Biochemist: The target is a Pseudomonas protein containing a phage tail assembly chaperone-like domain, and our sequence may cover just one domain. The binder is a nanobody.

Target: MNDVSIDVFPSLIPSKEGLELLEWSSIRVRRDQLLRETDHTQVQDCPLSDVQRTQAAAYRKLLRDVPQDVGDPFTVVWPEMPAFLQYSK

Starting nanobody: EVQLVESGGGQVETGGSLRLSCQASGSTSSIKITAWFRQRPGKEREFVATILARGDSTTYGSSVKGRFTISRDNAKSTVYLQMNSLKPEDTAVYYCYAFLRGGSSWGQGTQVTVSS

Folding the sequences together gives this model.
Amino acid sequence: MNDVSIDVFPSLIPSKEGLELLEWSSIRVRRDQLLRETDHTQVQDCPLSDVQRTQAAAYRKLLRDVPQDVGDPFTVVWPEMPAFLQYSK
Amino acid sequence: EVQLVESGGGQVETGGSLRLSCQASGSTSSIKITAWFRQRPGKEREFVATILARGDSTTYGSSVKGRFTISRDNAKSTVYLQMNSLKPEDTAVYYCYAFLRGGSSWGQGTQVTVSS
């Protein structure tokens, strides 16, 4: 059936480093999207309780730390978005 | 799952000090950030302080900055709130709150009463 030639393996299949680079790029795009979706929680006049404001700030801190917390992009576990934001999307 | 138990509350005179403890049990390695909140009589819960589980970052509410210090002891899975120069306005139930990898957890609270 599908036979990958051993001699062409490196040229047909991206290297481990190449796959990791692509996955890191995808991770940063998703992190930036989640930060943008929650930017409104950081403006001074957003009507949030102190608990909600703290939850949003903590979530965003954890998002910014995702690339620094793991060395292997395929083992990333995303922080959970606070519940009050999940239902307002 | 993570359970949080606060302790160290009590009655103290204005100007006094107390140290609150928040001891975590269960899947404590999942804790990323620990916070203290308080609920003063007739008020909503308000932010007091946060500390990262790793690293050195701390933040404080404006009404307690300079008087309260949050710290942690990772070996004991415990976060502390050192409260100095206490005022009657600090009278509240103090709650520990943990941000986990997958969710969050509240403690049941400990009463602090500051008498004049």

Where is the site?

Structural biologist: It spans a helical stretch and nearby loops. Every structure and every effect on binding here comes from computation rather than measurement. Numbering runs sequentially along each chain, not by an antibody scheme.

In the nanobody framework, F37 rests on target V51 and T54, and W106 on V51. Binder F47 lies against target D50 and T54, with its backbone hydrogen-bonded to D50, while binder E46 puts a like charge near that aspartate. The CDR loops cover more of the helical stretch, and CDR3 reaches target V77 and E80. Each design is made from the best so far, which we call the template.

Biochemist: What happens with T to S at position 50 and F to L at position 99?

Structural biologist: The design is predicted to bind worse. In the template, T50 in CDR2 grazes target T54, while F99 in CDR3 lies across target T54, Q55 and A58. Leucine may cover that patch less well, but no reliable binding arrangement emerges, and the two effects cannot be separated.

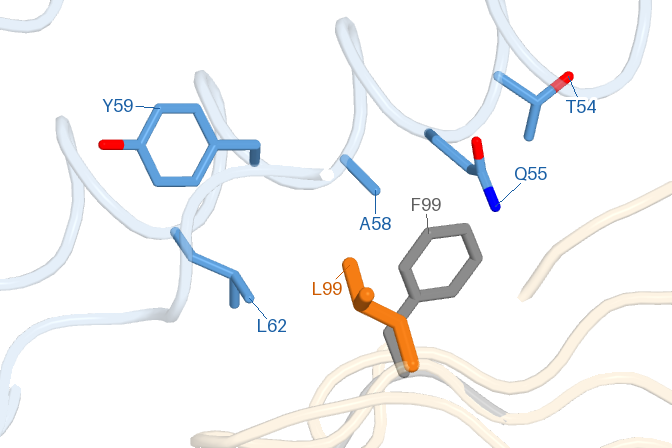
F to L at position 99, overlaid on the template's pose near target T54, Q55 and A58, with the old side chain gray, the new one orange and target residues blue. Dashes in these pictures mark polar contacts in a single prediction; a bond that most other predictions lack is treated as absent in the text.

Biochemist: And G to R at position 102?

Structural biologist: Predicted affinity increases, and this becomes the template. The CDR3 glycine only brushes target E80, whereas arginine rests against target V77. Its long hydrocarbon stem probably supplies nonpolar contact that glycine cannot.

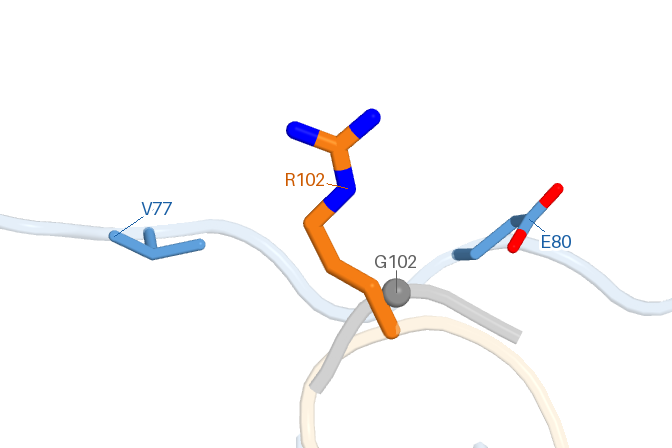
G to R at position 102, with target V77 and E80.

Biochemist: How about R to D at position 54 with Y to S at position 97?

Structural biologist: That ranks far worse. The template's R54, in CDR2, forms a salt bridge with target D69, and its Y97, in CDR3, contacts and hydrogen-bonds to target Q55. Aspartate could repel D69 and serine may fall short of Q55, but the design cannot be placed with confidence, so either could be responsible.

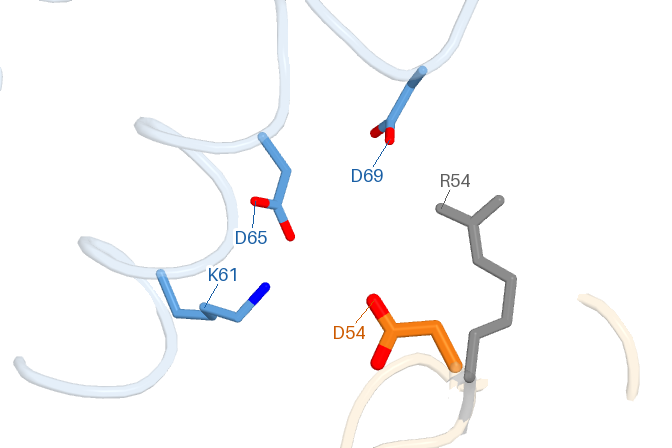
R to D at position 54, with target K61, D65 and D69.

Biochemist: What does F to M at position 99 do?

Structural biologist: It is expected to give a weaker binder. Methionine contacts target Y59 instead of T54, Q55 and A58, and binder R102 comes off target V77. A flexible chain seems a poor substitute for a flat ring against this helix.

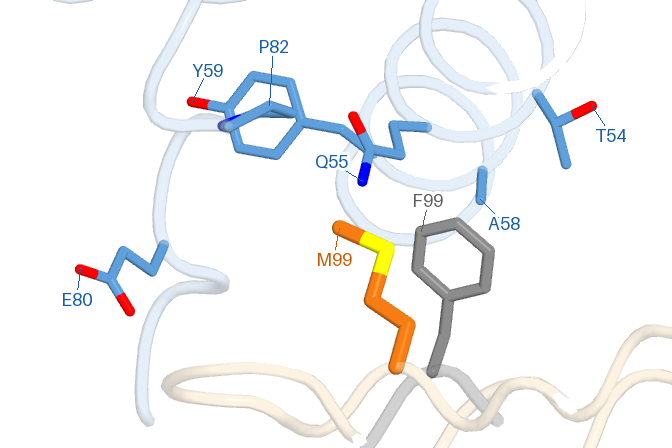
F to M at position 99, with target T54, Q55, A58 and Y59.

Biochemist: Take L to M at position 52 and G to P at position 103.

Structural biologist: Predicted affinity decreases sharply. In the template, L52 in CDR2 leans on target K61, and the backbone of G103 in CDR3 hydrogen-bonds to target E80. Proline restricts the backbone and lacks an amide hydrogen, so it may disrupt the loop. The new contacts are uncertain, however, and methionine could contribute too.

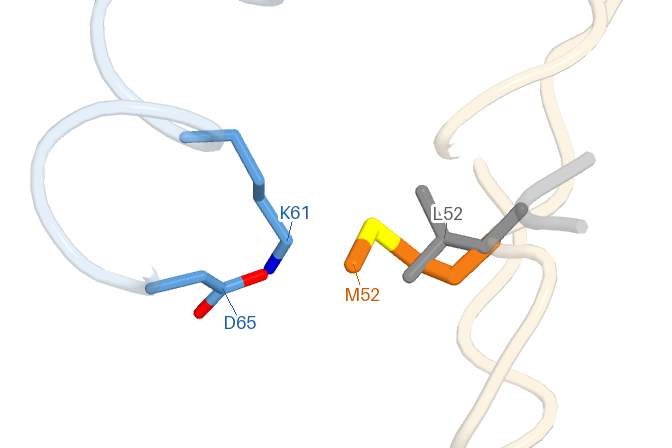
L to M at position 52, with target K61 and D65.

Biochemist: What about I to Y at position 33?

Structural biologist: This is predicted to bind much worse. Binder I33, in CDR1, nestles among target A58, K61 and L62. With tyrosine there is no dependable model of the complex, perhaps because the large ring cannot fit where isoleucine does.

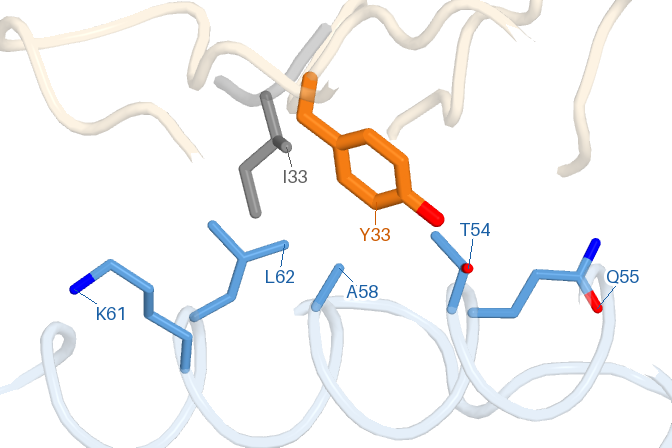
I to Y at position 33, with target A58, K61 and L62.

Biochemist: And L to D at position 52?

Structural biologist: It ranks about the same, so the template stays. Aspartate keeps leucine's contact with target K61 and adds a salt bridge to it. The cost of drawing charged groups away from water may cancel their attraction.

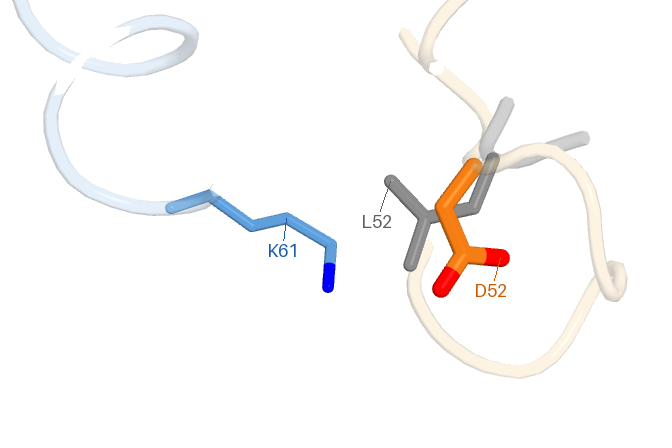
L to D at position 52, with target K61.

Biochemist: How does Y to I at position 97 fare with R to Q at position 101?

Structural biologist: The pair ranks far worse. Isoleucine cannot make the tyrosine side chain's hydrogen bond to target Q55, and glutamine shortens and neutralizes a CDR3 side chain that lies on target V77. The design's placement is too uncertain to show which matters more.

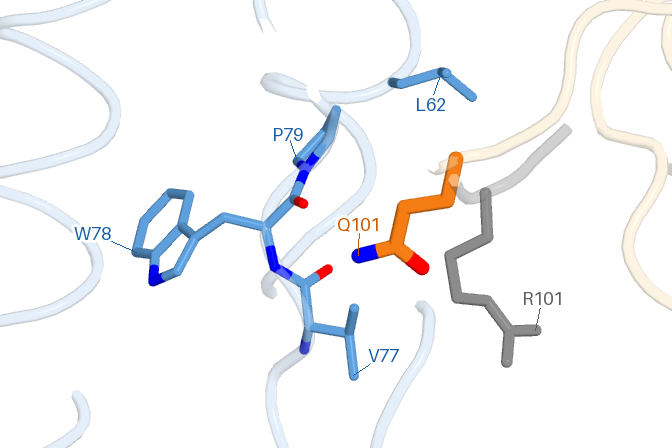
R to Q at position 101, overlaid on the template's pose near target V77, W78 and P79.

Biochemist: What of I to T at position 33 with R to K at position 101?

Structural biologist: A much weaker binder is expected. Threonine brings a smaller, more polar side chain to the position facing target A58, K61 and L62. Lysine keeps the charge but changes the shape beside target V77. Either might loosen the fit, though no trustworthy arrangement is available to check.

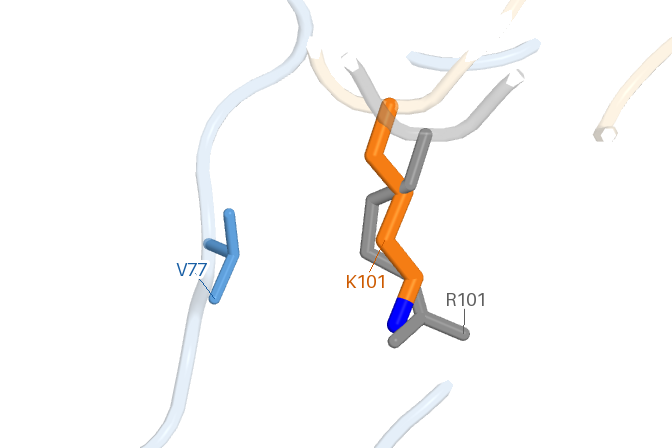
R to K at position 101, with target V77.

Biochemist: And R to D at position 102?

Structural biologist: Predicted affinity decreases, so arginine stays. Aspartate gives up the contact with target V77 and only skims E80, much as glycine does. It is probably too short for the valine, and its charge may be unwelcome near the glutamate.

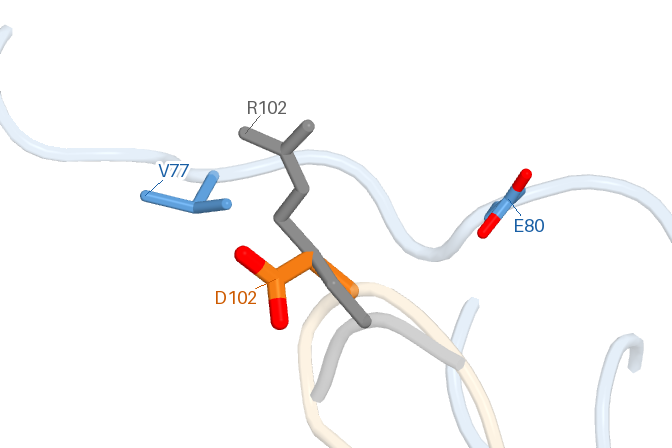
R to D at position 102, with target V77 and E80.

Biochemist: Consider L to Y at position 52 with Y to H at position 97.

Structural biologist: This design is predicted to bind better, and both replacements enter the template. Binder Y52 still rests on target K61 and adds a hydrogen bond to D65. Binder H97 has only glancing contact with target Q55, without the former hydrogen bond, and binder G103 loses its bond to target E80. The new bond may outweigh those losses, but neither replacement is seen alone.

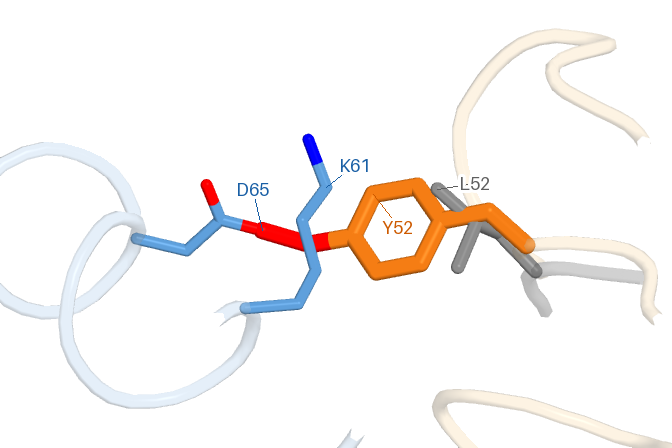
L to Y at position 52, with target K61 and D65.

Biochemist: What does K to F at position 32 give?

Structural biologist: It ranks worse. Either side chain at this CDR1 position contacts target L62. Binder R101 gains a hydrogen bond to the target's V77 backbone, but binder I33 separates from target K61 and L62, and binder R102 from V77. The ring seems to unsettle packing elsewhere.

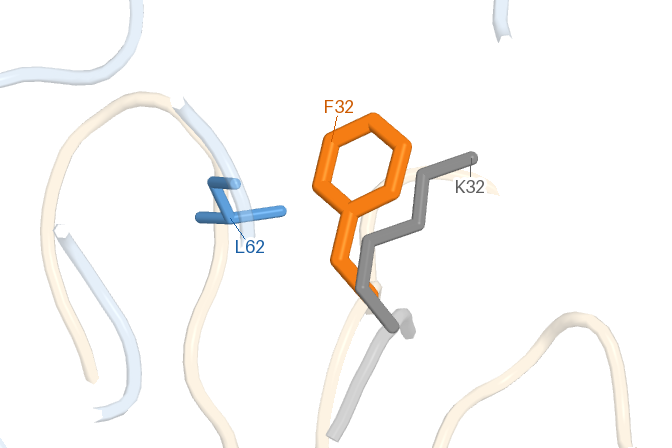
K to F at position 32, with target L62.

Biochemist: How about F to A at position 99 and R to S at position 101?

Structural biologist: Predicted affinity decreases greatly. The template's F99 covers target T54, Q55 and A58. Its R101 now touches target D69, V77 and P79, with a salt bridge to D69 and a backbone-to-backbone hydrogen bond with E80. Shortening both side chains probably removes too much contact surface, and no convincing complex emerges.

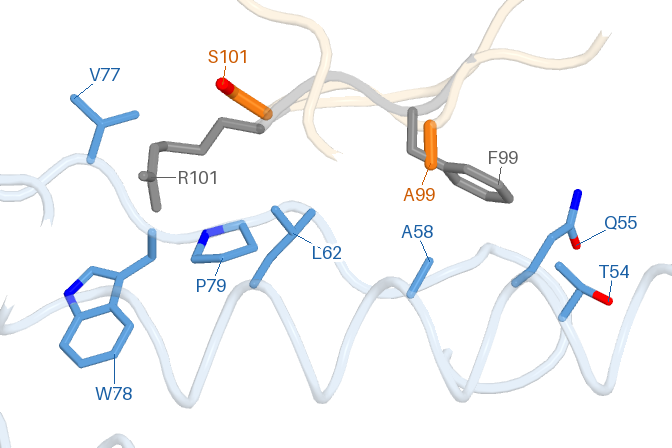
F to A at position 99 and R to S at position 101, overlaid on the template's pose near target T54, Q55, A58, V77 and P79.

Biochemist: And G to Y at position 103?

Structural biologist: Predicted affinity is essentially unchanged, and the template keeps glycine. That glycine hardly reaches target E80, and tyrosine finds no lasting contact of its own. Binder R102 gains a salt bridge with target E80, without evident net benefit.

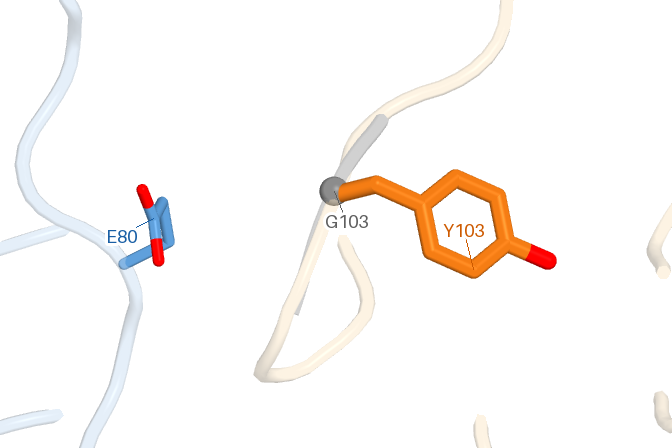
G to Y at position 103, with target E80.

Biochemist: What happens with Y to A at position 52 and R to I at position 101?

Structural biologist: This is expected to be a stronger binder and becomes the template. Alanine keeps the contact with target K61 but loses the hydrogen bond to D65. Isoleucine gives up target D69, salt bridge included, while retaining V77, P79 and the backbone bond with E80. A branched nonpolar side chain may suit valine and proline, but the contacts alone do not explain the gain, and neither replacement can take sole credit.

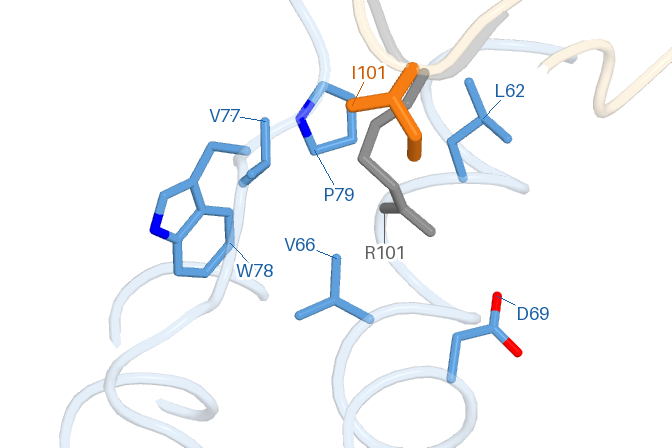
R to I at position 101, with target D69, V77 and P79.

Biochemist: Take K to R at position 32 with L to D at position 100.

Structural biologist: That ranks far worse. Binder R32 keeps the contact with target L62 and adds a salt bridge to D69, while position 100 in CDR3 only grazes L62 before and after. Binder H97 gains a hydrogen bond to target Q55. However, binder A52 leaves target K61, and binder R102 loses both target V77 and a hydrogen bond to the W78 backbone. The loops may shift at a cost that the new polar contacts cannot repay.

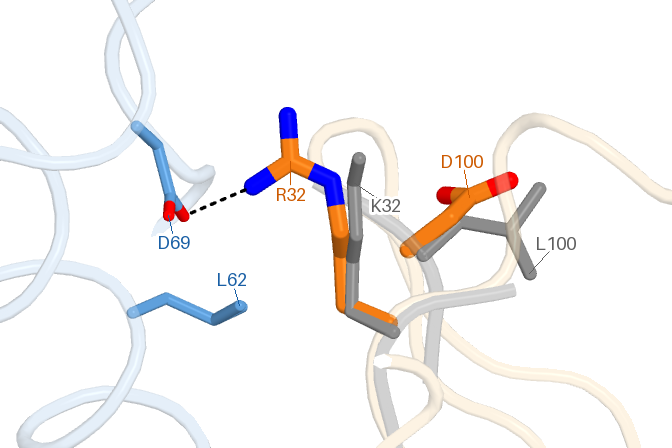
K to R at position 32 and L to D at position 100, with target L62 and D69.

Biochemist: What about F to S at position 99?

Structural biologist: It is predicted to bind much worse. The nanobody adopts a different pose, with serine faintly touching target L22 in place of the ring's contacts with T54, Q55 and A58. This suggests that the ring helps set the binder's orientation.

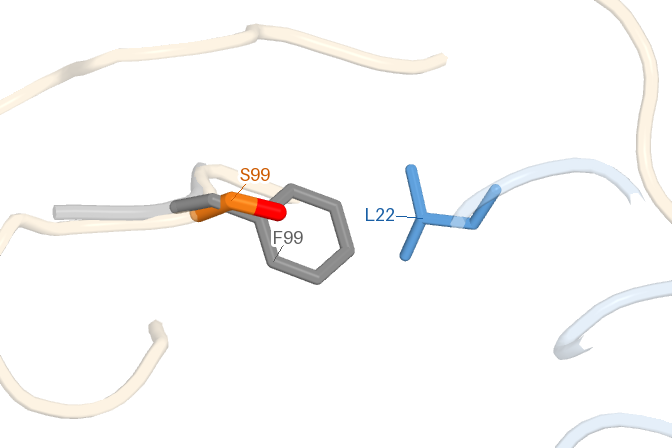
F to S at position 99, with the template overlaid on the new pose near target L22.

Biochemist: And I to F at position 33?

Structural biologist: Predicted affinity decreases steeply. Phenylalanine retains target K61 and L62 but loses A58, and binder A52 parts from K61. Since this ring lacks tyrosine's hydroxyl and still fares poorly, size or shape is the likelier problem.

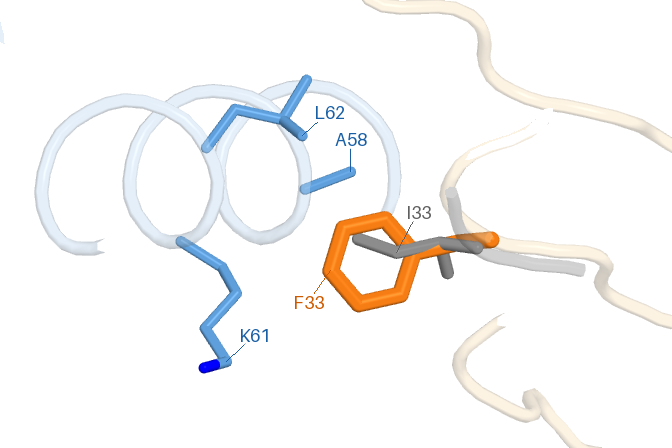
I to F at position 33, with target A58, K61 and L62.

Biochemist: How does F to L at position 99 do by itself?

Structural biologist: It ranks far worse. The template's ring spans target T54, Q55 and A58, whereas the leucine design has no well-defined placement. Being hydrophobic is apparently not enough here.

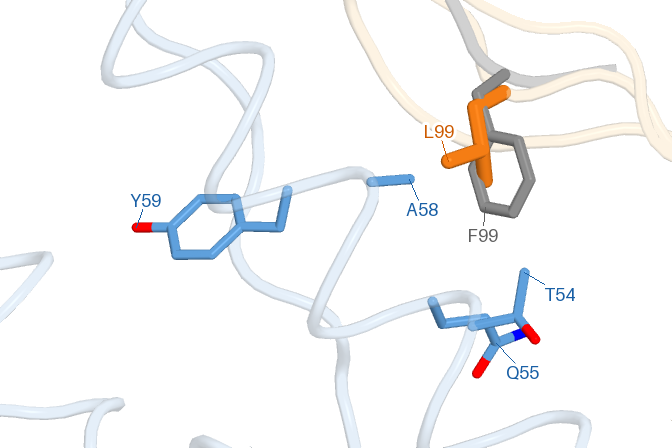
F to L at position 99, overlaid on the template's pose near target T54, Q55, A58 and Y59.

Biochemist: Which design is best overall?

Structural biologist: The one carrying L to A at position 52, Y to H at position 97, R to I at position 101 and G to R at position 102, relative to the start. It is predicted to bind far better than the starting nanobody, with moderate confidence in the modelled interface.

Its sequence: EVQLVESGGGQVETGGSLRLSCQASGSTSSIKITAWFRQRPGKEREFVATIAARGDSTTYGSSVKGRFTISRDNAKSTVYLQMNSLKPEDTAVYYCHAFLIRGSSWGQGTQVTVSS

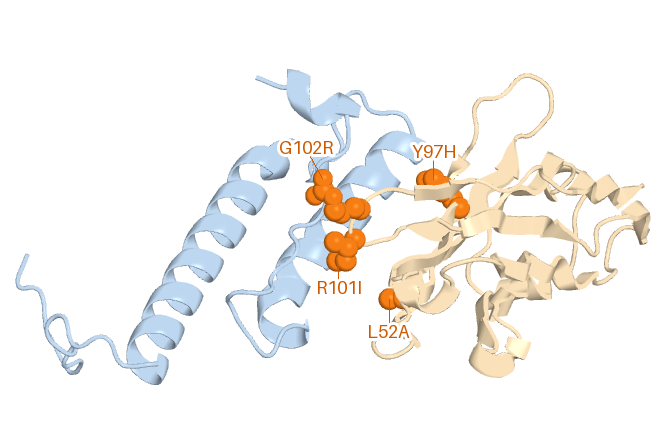
The whole final complex, with the target pale blue, the binder pale orange and side chains that differ from the start as orange spheres.

Biochemist: So what does this target want from a binder?

Structural biologist: The predictions favor closely fitted nonpolar contact along the helix: phenylalanine at binder position 99 against target T54, Q55 and A58, and isoleucine at 33 against target A58, K61 and L62. Binder K32 is preferred to phenylalanine beside L62. Framework F37, F47 and W106 cover the patch around target D50, V51 and T54, though their importance is untested.

At the target's loop, the predictions favor a long arginine at binder position 102, reaching V77 and the W78 backbone. Binder I101 fits against target V77 and P79, though it is supported only alongside A52. Position 52 tolerates varied side chains, and binder R54 is worth keeping opposite target D69, on evidence from a paired replacement.

They disfavor smaller or nonaromatic residues at binder position 99, aromatic rings at 33 and aspartate at 102, and less certainly proline at 103 and aspartate at 100. An added salt bridge does not reliably raise predicted affinity, so preserving the packing comes first.